Client: One tryptophan stands out in the patch we want to cover. The target is a DUF2795 domain-containing protein from Knoellia sp. Soil729, perhaps only one domain of it, and the binder is a minibinder of 87 residues.
Target sequence: MSQDLRPQLDEYLSDRCLPATRDELQALLVQRHAPSRVLWELARLPENRRYSDLDQLYAALEAATAPTLPREPY
Starting binder sequence: SEEERILKEAIEAFSMLLDVLIEGKNSGDISPSQIKGIMSLTMFLLKQYGLEKDFNKYYKGGLDSFIEALKKVIKIAKKRRKKVKNQ

The predicted pose of the binder on its target:
């Protein structure tokens, strides 16, 4: 899930963009013409957190994408 | 000029965000939280480009008003860019 998003984020972001908040990262994504899907996924993040490196960002994205939804059984 | 380039950049950013917000409004797959996130981003950039005062003249609350206010700001930015271009 967040693994599918990682190659796309790596195209637009690097560790040099960090530390940053969601809004700061999304502003870079807009500047770099990232697809709307990337903006929608980052919009799931809490607005006040600062992310120190890409691994921390990716962990937060994974946690934000339906961490408790039931799986389709069988 | 530098001012023209900054205004061009603002117009491009806000035109993209306008399209994203309209897409999100019309989509069944985009949550209210995601919409609020893009609105927050838009406000962040309005502050960075010095257009928040202009935006606040038209914004009355809610997504529909947000979209309409953003359209007005884009028109204002285009007008200012044309004026700067003619100097």
């Amino acid at each position: 899930m967040s693994q599918d998003l990682r190659p796309q984020l790596d195209e637009y972001l690097s560790d040099r963009c960090l530390p940053a908040t969601r809004d700061e990262l999304q502003a870079l994504l807009v500047q770099r013409h990232a697809p709307s899907r990337v903006l929608w996924e980052l919009a799931r993040l809490p607005e006040n957190r600062r992310y120190s490196d890409l691994d921390q960002l990716y962990a937060a994205l994974e946690a934000a994408t339906a961490p408790t939804l039931p799986r389709e059984p069988y | 000029s530098e001012e023209e380039r900054i205004l061009k950049e603002a117009i491009e950013a806000f035109s993209m965000l306008l399209d994203v917000l309209i897409e999100g409004k019309n989509s069944g797959d985009i949550s209210p939280s995601q919409i609020k996130g893009i609105m927050s981003l838009t406000m962040f950039l309005l502050k960075q480009y010095g257009l928040e005062k202009d935006f606040n003249k038209y914004y009355k609350g809610g997504l529909d008003s947000f979209i309409e206010a953003l359209k007005k700001v884009i028109k204002i930015a285009k007008k200012r860019r044309k004026k700067v271009k003619n100097q």
Where does that tryptophan sit, and how does the binder meet it?

Consultant: It is the target's Trp40, on a helix beside Leu39 and Ala43. In the starting model, the binder covers it with Val20 from helix 1, Ile30 from the loop, and Gln34, Ile35 and Ile38 from helix 2. Gln34's side chain also hydrogen-bonds to Trp40's backbone. Elsewhere, the binder's Met16 and Leu17 rest against the target's Val30, its Leu41, Phe44 and Leu45 gather around the target's Ala27, its Glu23 hydrogen-bonds to Ser36, and its Ser40 does the same with Asp23. Structures and outcomes here are all computed, never measured, so read every binding effect as a forecast from a model.

Client: The first candidate pairs A13G with M16F, both on helix 1. Would these make the binder better?

Consultant: Probably not; it looks far worse in the predictions, so the starting design remains the working design. Met16 lies on the target's Val30 and Leu39, while Ala13 only grazes Val30. With both changes, the model no longer places the binder convincingly, so there are no new contacts to read. Phenylalanine is bulkier and more rigid than methionine, which may fit poorly here, but the glycine could share the blame.

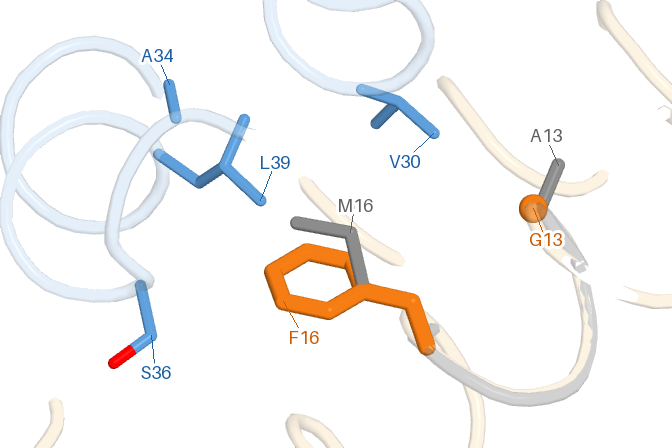
M16F, with A13G, laid onto the earlier design's pose near the target's Val30, Ala34, Ser36 and Leu39 (old side chain gray, new one orange, target residues blue). Throughout, dashed lines are the polar contacts of just the one model drawn; the discussion ignores those that don't recur across predictions.

Client: Next come S33W and L41R, both on helix 2. Could they give the binder a tighter hold on the target?

Consultant: No, a much looser hold is predicted, and the working design stays put. Ser33 makes only slight contact with the target's Ala43. Leu41 packs against the target's Gln26 and Ala27. Again the model finds no placement it trusts. Arginine brings length and charge to a spot beside a small nonpolar alanine, a likely mismatch, though the large new tryptophan is just as much a suspect.

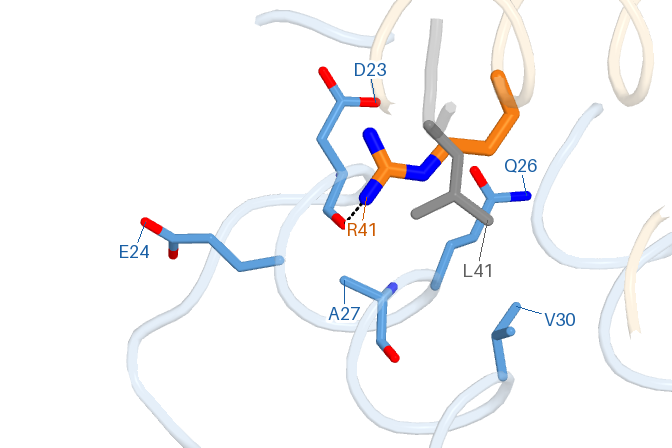
L41R beside the target's Asp23, Glu24, Gln26, Ala27 and Val30.

Client: What is the expected binding outcome of Q34L, L41Y and F44Y together, relative to the working design?

Consultant: Likely impaired, and by a large margin, so none of the three is kept. All sit on helix 2. Gln34 holds Trp40's backbone and packs on Trp40, Ala43 and Arg44; Leu41 covers Gln26 and Ala27; Phe44 lies against Asp23, Glu24 and Ala27. The complex is not modelled with confidence after the swap. One probable cost is that leucine's side chain cannot hydrogen-bond as glutamine's does. The two tyrosines can't be judged separately.

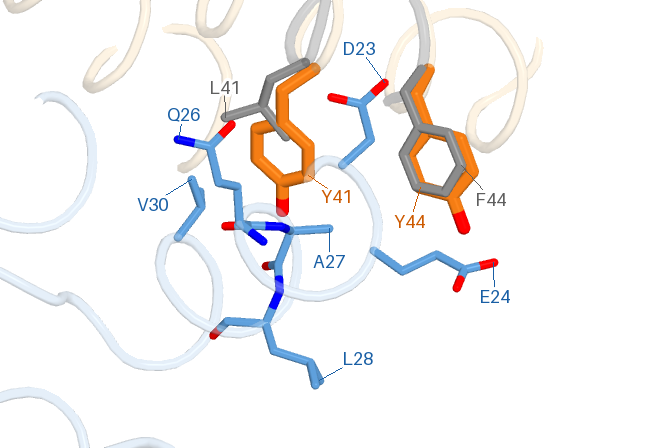
L41Y and F44Y laid onto the earlier design's pose, near the target's Asp23, Glu24, Gln26, Ala27, Leu28 and Val30.

Client: E9S on helix 1, with I35V and L45I on helix 2: what is their impact on binding strength?

Consultant: Predicted binding strength is about unaffected, and the working design is not replaced. Position 9 has no steady contact before or after. Valine at 35 still packs on the target's Trp40, and isoleucine at 45 keeps Ala27 while adding Val30. Against that, the binder's Ser40 loses its hydrogen bond to Asp23. The swaps at 35 and 45 exchange one nonpolar side chain for a similar one, which probably explains the small effect.

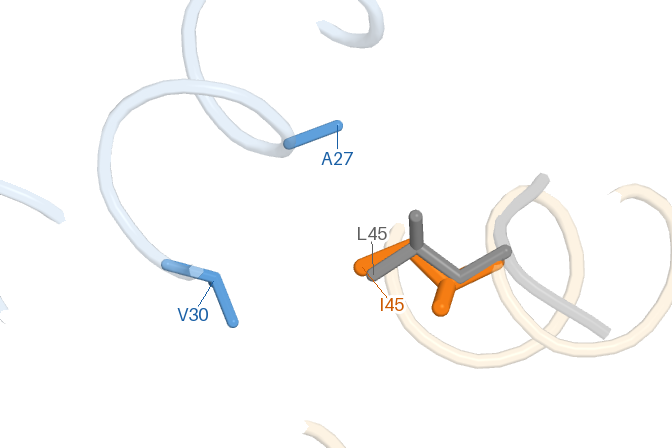
L45I beside the target's Ala27 and Val30.

Client: What do V20W, Q34W and L41R do to the interaction with the target?

Consultant: They loosen it badly, according to the prediction, and the working design stands. Val20, on helix 1, packs on the target's Trp40. Gln34 packs there too and hydrogen-bonds to its backbone, and Leu41 covers Gln26 and Ala27. No trustworthy placement survives. Two large tryptophans near Trp40 may simply be too much bulk, but the arginine at 41 arrives at the same time, so the damage can't be assigned.

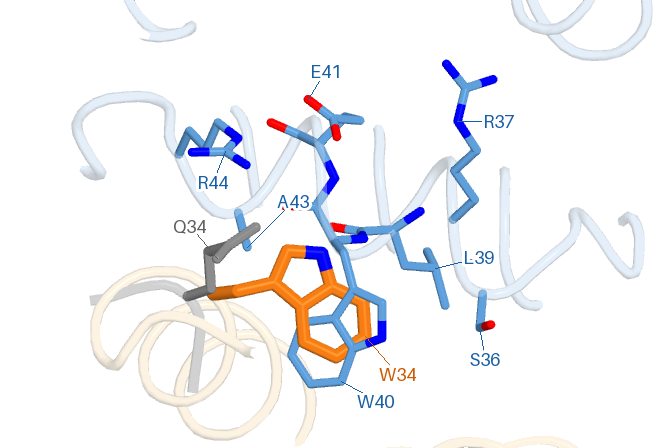
Q34W laid onto the earlier design's pose, near the target's Ser36, Arg37, Leu39, Trp40, Glu41, Ala43 and Arg44.

Client: Would A13S and L41G make the binder better?

Consultant: Probably, yes; the prediction is plainly improved, and this candidate becomes the working design. Serine at 13 only skims the target's Val30 and Gln31. Glycine at 41 gives up leucine's packing, keeping light contact with Asp23 and Gln26. Meanwhile the binder's Leu45 now reaches Val30, and its Tyr49 hydrogen-bonds to Gln31. Removing bulk at 41 may make room for those neighbours, though the serine comes along and is never tested alone.

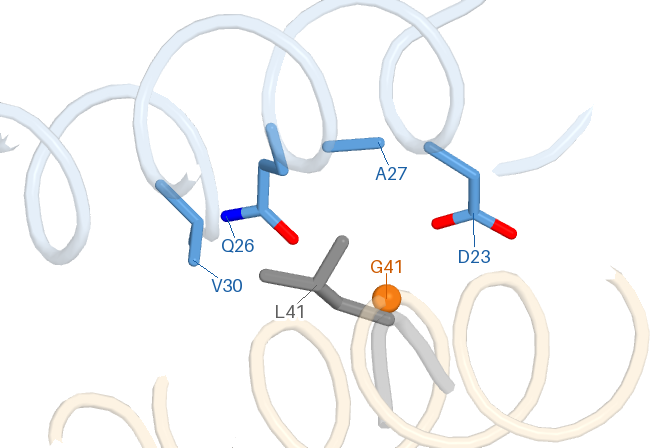
L41G beside the target's Asp23, Gln26, Ala27 and Val30.

Client: Could Q34N, F44L and L45F, all on helix 2, give a tighter hold?

Consultant: No, a far looser hold is expected, and the working design is kept. Gln34 still bonds to Trp40's backbone and packs on Trp40, Ala43 and Arg44. Phe44 covers Asp23, Glu24 and Ala27, and Leu45 covers Ala27 and Val30. The changed binder has no reliable modelled position. Asparagine has the same polar group as glutamine on a shorter side chain, so it may not reach; the other two changes could matter equally.

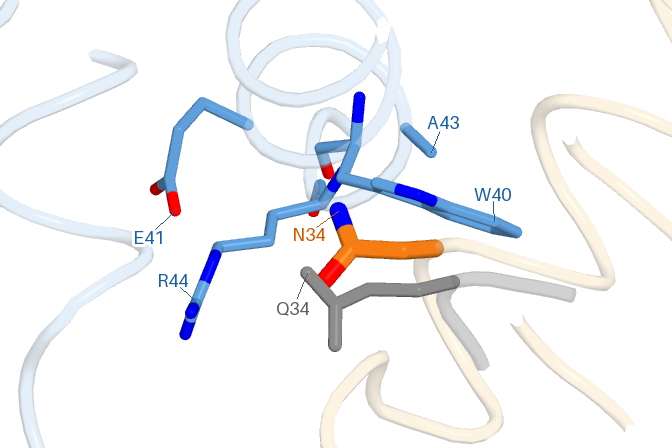
Q34N laid onto the earlier design's pose, near the target's Trp40, Glu41, Ala43 and Arg44.

Client: What outcome do you expect from G24F, at the end of helix 1, with I35V on helix 2?

Consultant: Likely impaired relative to the working design, plainly though not drastically, so neither change is carried forward. Gly24 merely brushes the target's Trp40, and phenylalanine there packs on it properly. Yet valine at 35 loses the steady Trp40 contact that Ile35 had. The predicted gain of one aromatic contact does not appear to pay for the pair, and valine's smaller size may be part of the reason.

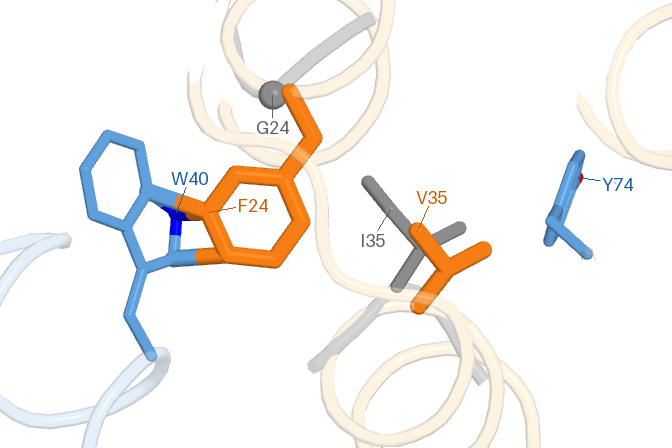
I35V and G24F near the target's Trp40 and Tyr74.

Client: E23S on helix 1 and G41A on helix 2: what is their impact on binding strength?

Consultant: Binding strength is predicted to increase plainly, and this pair enters the working design. Serine at 23 gives up glutamate's hydrogen bond to the target's Ser36 and has no steady contact. Alanine at 41 packs on Gln26, where glycine only touched lightly. A small nonpolar side chain may suit position 41 by adding contact without much bulk. The loss at 23 looks affordable in this combination, but its own effect is unknown.

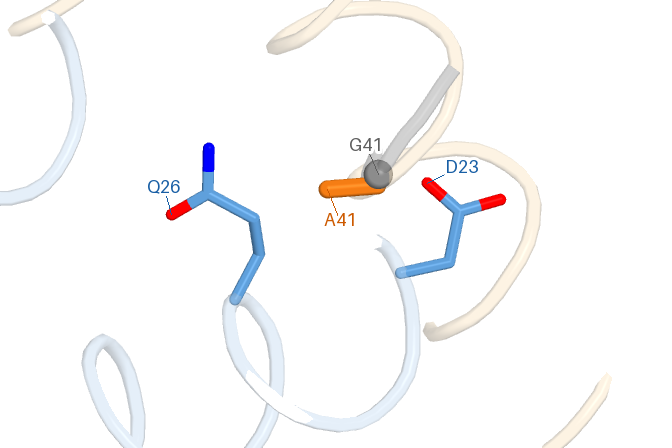
G41A beside the target's Asp23 and Gln26.

Client: What do Q34I and Y49E, both on helix 2, do to the interaction?

Consultant: They loosen it severely in the prediction, and the working design holds its place. Isoleucine at 34 still packs on the target's Trp40, Ala43 and Arg44, but the hydrogen bond to Trp40's backbone is gone. Glutamate at 49 swaps Tyr49's hydrogen bond to Gln31 for a passing touch. The binder also loses Met16's contact with His33, Ile35's with Trp40 and Leu45's with Ala27. Isoleucine's nonpolar side chain can't replace glutamine's bond, which probably contributes.

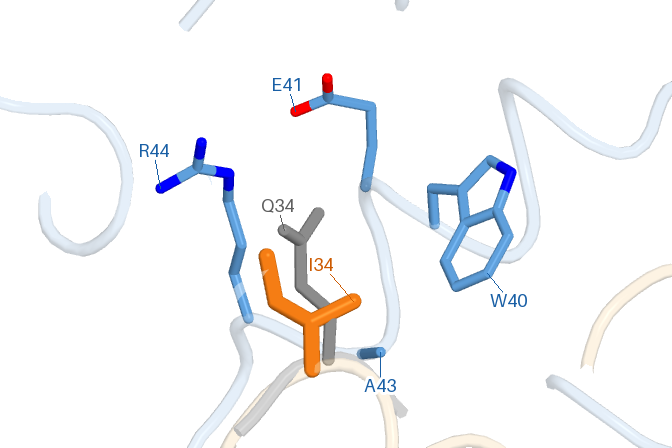
Q34I near the target's Trp40, Glu41, Ala43 and Arg44.

Client: Would S33N, A41I and L45A make the binder better?

Consultant: Probably not; it looks far worse by prediction, and the working design is unchanged. On helix 2, Ser33 lightly touches the target's Ala43, Ala41 packs on Gln26, and Leu45 covers Ala27 and Val30. None of these contacts can be traced afterward, because the modelled placement is unreliable. The pair at 41 and 45 adds bulk where the working design is small and removes it where it is large, a plausible cause that asparagine at 33 leaves unproven.

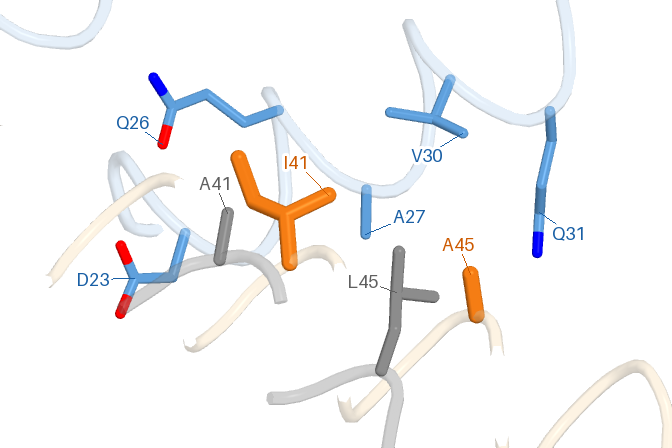
A41I and L45A beside the target's Asp23, Gln26, Ala27, Val30 and Gln31.

Client: Could M16Y on helix 1 and A41L on helix 2 give a tighter hold?

Consultant: No, a much looser hold is predicted, so the working design continues. That is surprising from the contacts alone. Tyrosine at 16 keeps the target's Val30 and Leu39, gains Ser36, and hydrogen-bonds to the backbone of Ala34 and Ser36, though it loses His33. Leucine at 41 packs on Gln26, Ala27 and Leu39. The binder's Leu45 loses Val30 and its Tyr49 loses the bond to Gln31. Those losses may matter, but they don't fully explain so large a drop.

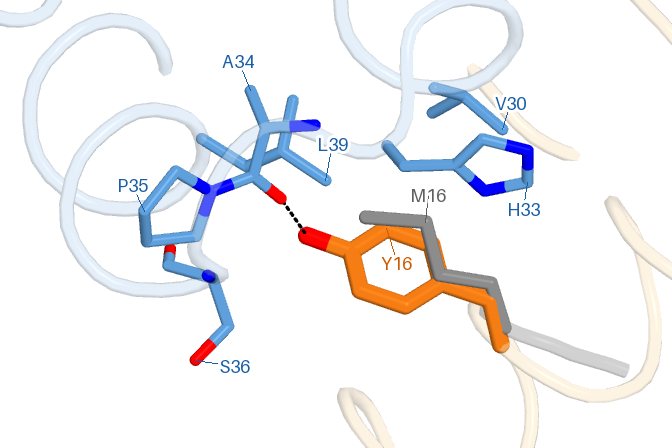
M16Y near the target's Val30, His33, Ala34, Pro35, Ser36 and Leu39.

Client: What is the expected outcome of V20P, Q34K and F44L?

Consultant: Likely impaired by a wide margin, and the working design remains. Val20 packs on the target's Trp40 from helix 1; on helix 2, Gln34 packs and bonds there, and Phe44 covers Asp23, Glu24 and Ala27. No dependable placement comes out of the model. Proline tends to disrupt helices, so V20P is a strong suspect, but lysine's charge at 34 and the lost aromatic ring at 44 can't be cleared.

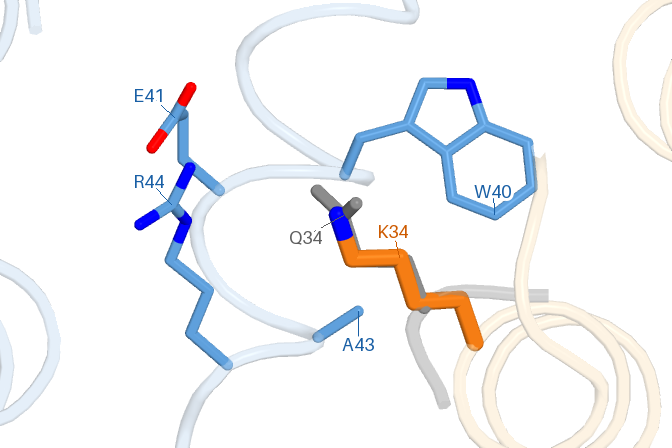
Q34K near the target's Trp40, Glu41, Ala43 and Arg44.

Client: E9Q on helix 1 with Q34V on helix 2: what is the impact on binding strength?

Consultant: Binding strength is predicted to decrease plainly, and the working design is retained. Glutamine at 9 does improve its own contact, packing on the target's Gln31 where Glu9 only brushed it. Valine at 34 keeps Trp40 and Ala43 but loses Arg44 and the hydrogen bond to Trp40's backbone. The binder's Met16 also leaves His33, and its Ile35 leaves Trp40. Valine's side chain is nonpolar and can't make the missing bond, a likely part of the cost.

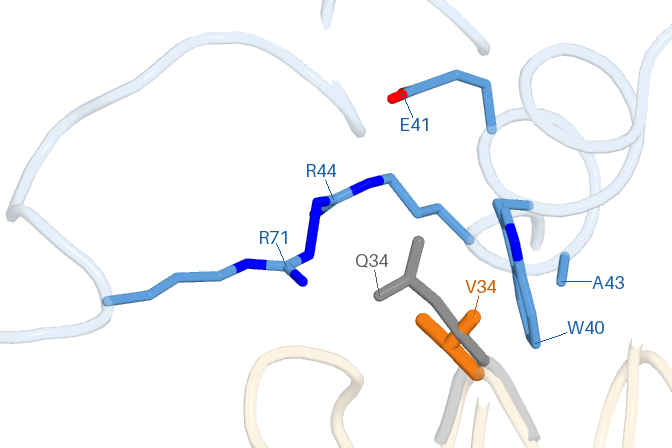
Q34V near the target's Trp40, Glu41, Ala43, Arg44 and Arg71.

Client: What do M16H on helix 1, D29E in the loop and G37A on helix 2 do to the interaction?

Consultant: They tighten it plainly, by prediction, and all three join the working design. Histidine at 16 keeps the target's Val30 and Leu39, gives up His33, and hydrogen-bonds to Ala34's backbone. Alanine at 37 packs on Arg22 and Ala43, where glycine only grazed them and Asp23. Position 29 has no steady contact either way. The binder's Ala41 also gains a hydrogen bond from its own backbone to Asp23. Histidine's polar ring may suit a site offering both nonpolar surface and a bonding partner, but the shares can't be divided.

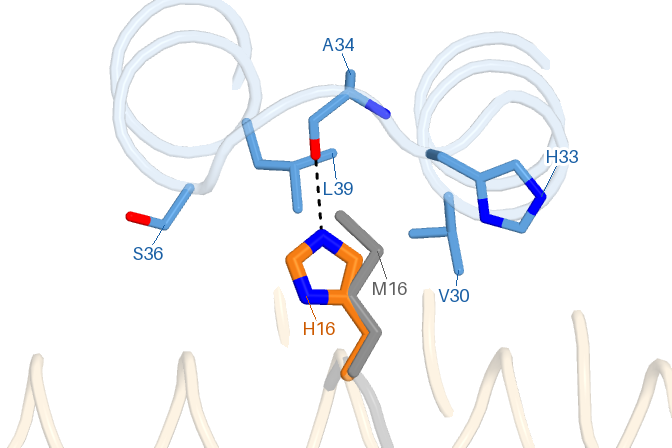
M16H near the target's Val30, His33, Ala34, Ser36 and Leu39.

Client: Would H16I, I30Y and L45H make the binder better?

Consultant: Probably not; it looks far worse in the prediction, and the working design stays. Isoleucine at 16 keeps only the target's Val30, losing Leu39 and the bond to Ala34's backbone. Tyrosine at 30, in the loop, still packs on Trp40. Histidine at 45, on helix 2, keeps Ala27 and Gln31 but drops Val30. The binder's Ala41 and Tyr49 lose their hydrogen bonds to Asp23 and Gln31. Placing a polar ring at 45, against nonpolar Val30, may be one fault among several.

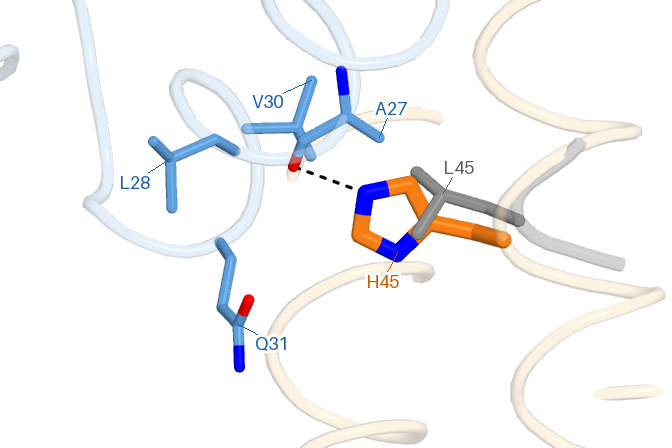
L45H beside the target's Ala27, Leu28, Val30 and Gln31.

Client: Could S23E, I38L and F44Y give a tighter hold?

Consultant: No, the hold is predicted to stay about the same, and the working design is not replaced. Glutamate at 23, on helix 1, recovers a hydrogen bond to the target's Ser36. On helix 2, leucine at 38 keeps Trp40 but loses Leu39 and Ala43, while tyrosine at 44 still covers Asp23, Glu24 and Ala27. The binder's His16 loses Leu39. Gains and losses may roughly cancel; tyrosine keeps the aromatic ring, which fits its unchanged contacts.

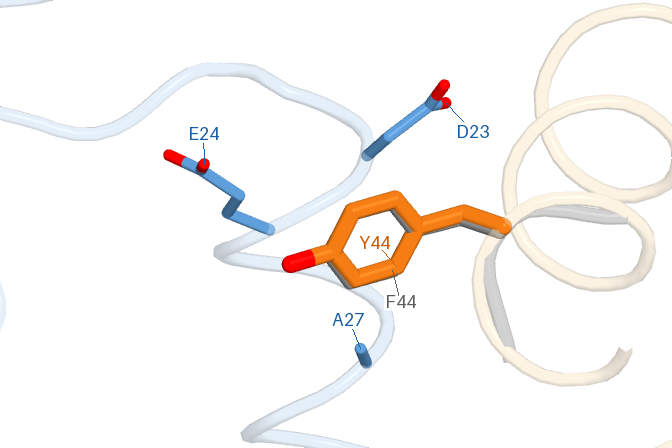
F44Y beside the target's Asp23, Glu24 and Ala27.

Client: What outcome do you expect from Q34E and S40A on helix 2?

Consultant: Likely impaired relative to the working design, by a plain margin, so it is set aside. Glutamate at 34 still packs on the target's Trp40, Ala43 and Arg44 and gains a salt bridge with Arg44, but loses the hydrogen bond to Trp40's backbone. Alanine at 40 only brushes Asp23, having no side-chain group to keep Ser40's bond. The binder's Ile38 also leaves Ala43, and Ala41's backbone bond to Asp23 disappears. The new charge pairing seems not to cover these losses.

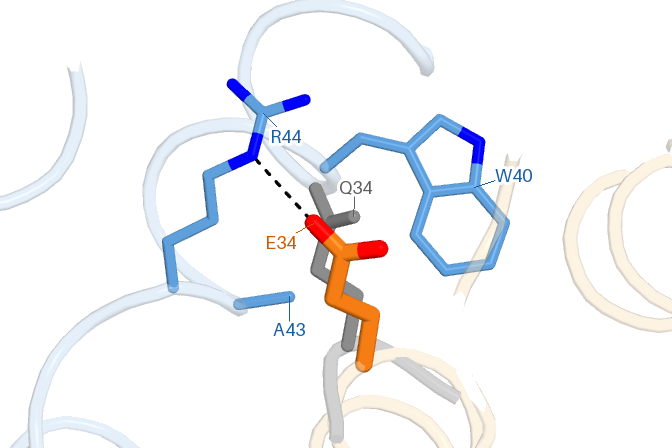
Q34E near the target's Trp40, Ala43 and Arg44.

Client: And E12R on helix 1 with A37M on helix 2: what is the impact on binding strength?

Consultant: Binding strength is predicted to decrease sharply, and the working design stands. Arginine at 12 hydrogen-bonds to and packs on the target's His33, which Glu12 barely met. Methionine at 37 still packs on Arg22 and Ala43. The one listed loss is the binder's Ala41 backbone bond to Asp23. Methionine's extra bulk may crowd position 37, but the contacts do not account for a fall this large.

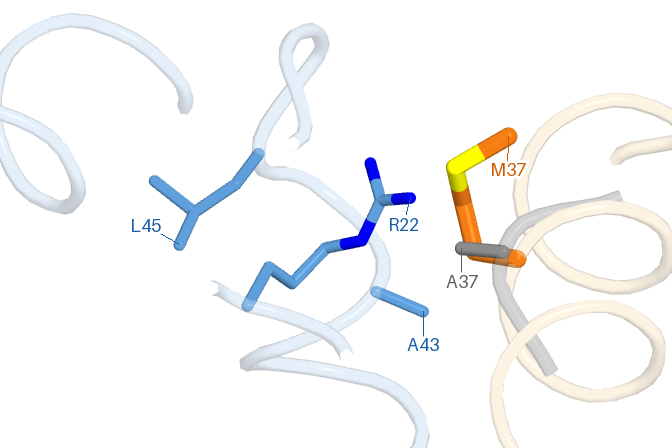
A37M near the target's Arg22, Ala43 and Leu45.

Client: Which design finishes best?

Consultant: The one carrying A13S, M16H, E23S, D29E, G37A and L41A. It is predicted to be far better than the start, with a confidently modelled interface.
Final binder sequence: SEEERILKEAIESFSHLLDVLISGKNSGEISPSQIKAIMSATMFLLKQYGLEKDFNKYYKGGLDSFIEALKKVIKIAKKRRKKVKNQ

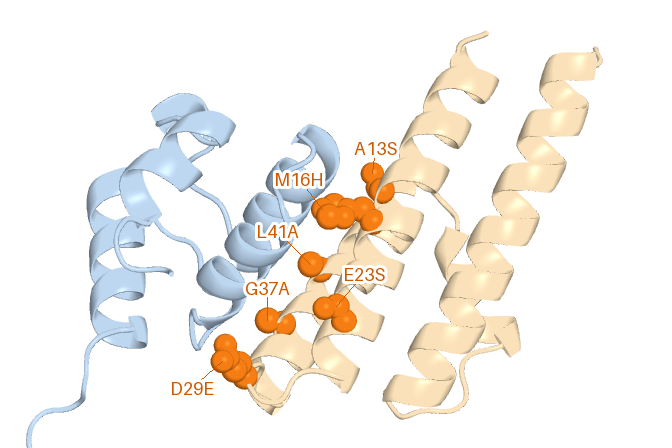
The whole final complex, target pale blue and binder pale orange, with side chains that differ from the start as orange spheres.

Client: So what does this target want from a binder?

Consultant: The predictions favor a nonpolar cover for the target's Trp40, supplied by the binder's Val20, Ile30, Ile35 and Ile38, with glutamine at 34 bonding to Trp40's backbone. Every replacement tried at 34, whether nonpolar, aromatic, charged or merely shorter, sits in a candidate that ranks lower, though always with companion changes.

Near the target's Asp23 and Gln26, they favor small residues: alanine at 41 and 37, with serine at 40 to bond Asp23. Larger side chains at 41 and methionine at 37 appear only in losing combinations, apart from the leucine the start had at 41. Around Ala27 and Val30, an aromatic residue at 44 and a leucine or isoleucine at 45 look suitable; tyrosine at 44 holds level in one combination and falls with another. At 16, histidine looks best, pairing nonpolar contact with a bond to Ala34's backbone, while tyrosine shows that extra bonds there don't guarantee a gain.

What to avoid, then, is bulk at 37 and 41, loss of glutamine at 34, and trust in any single new contact. Most changes come in groups, so these are leanings to test, not settled rules.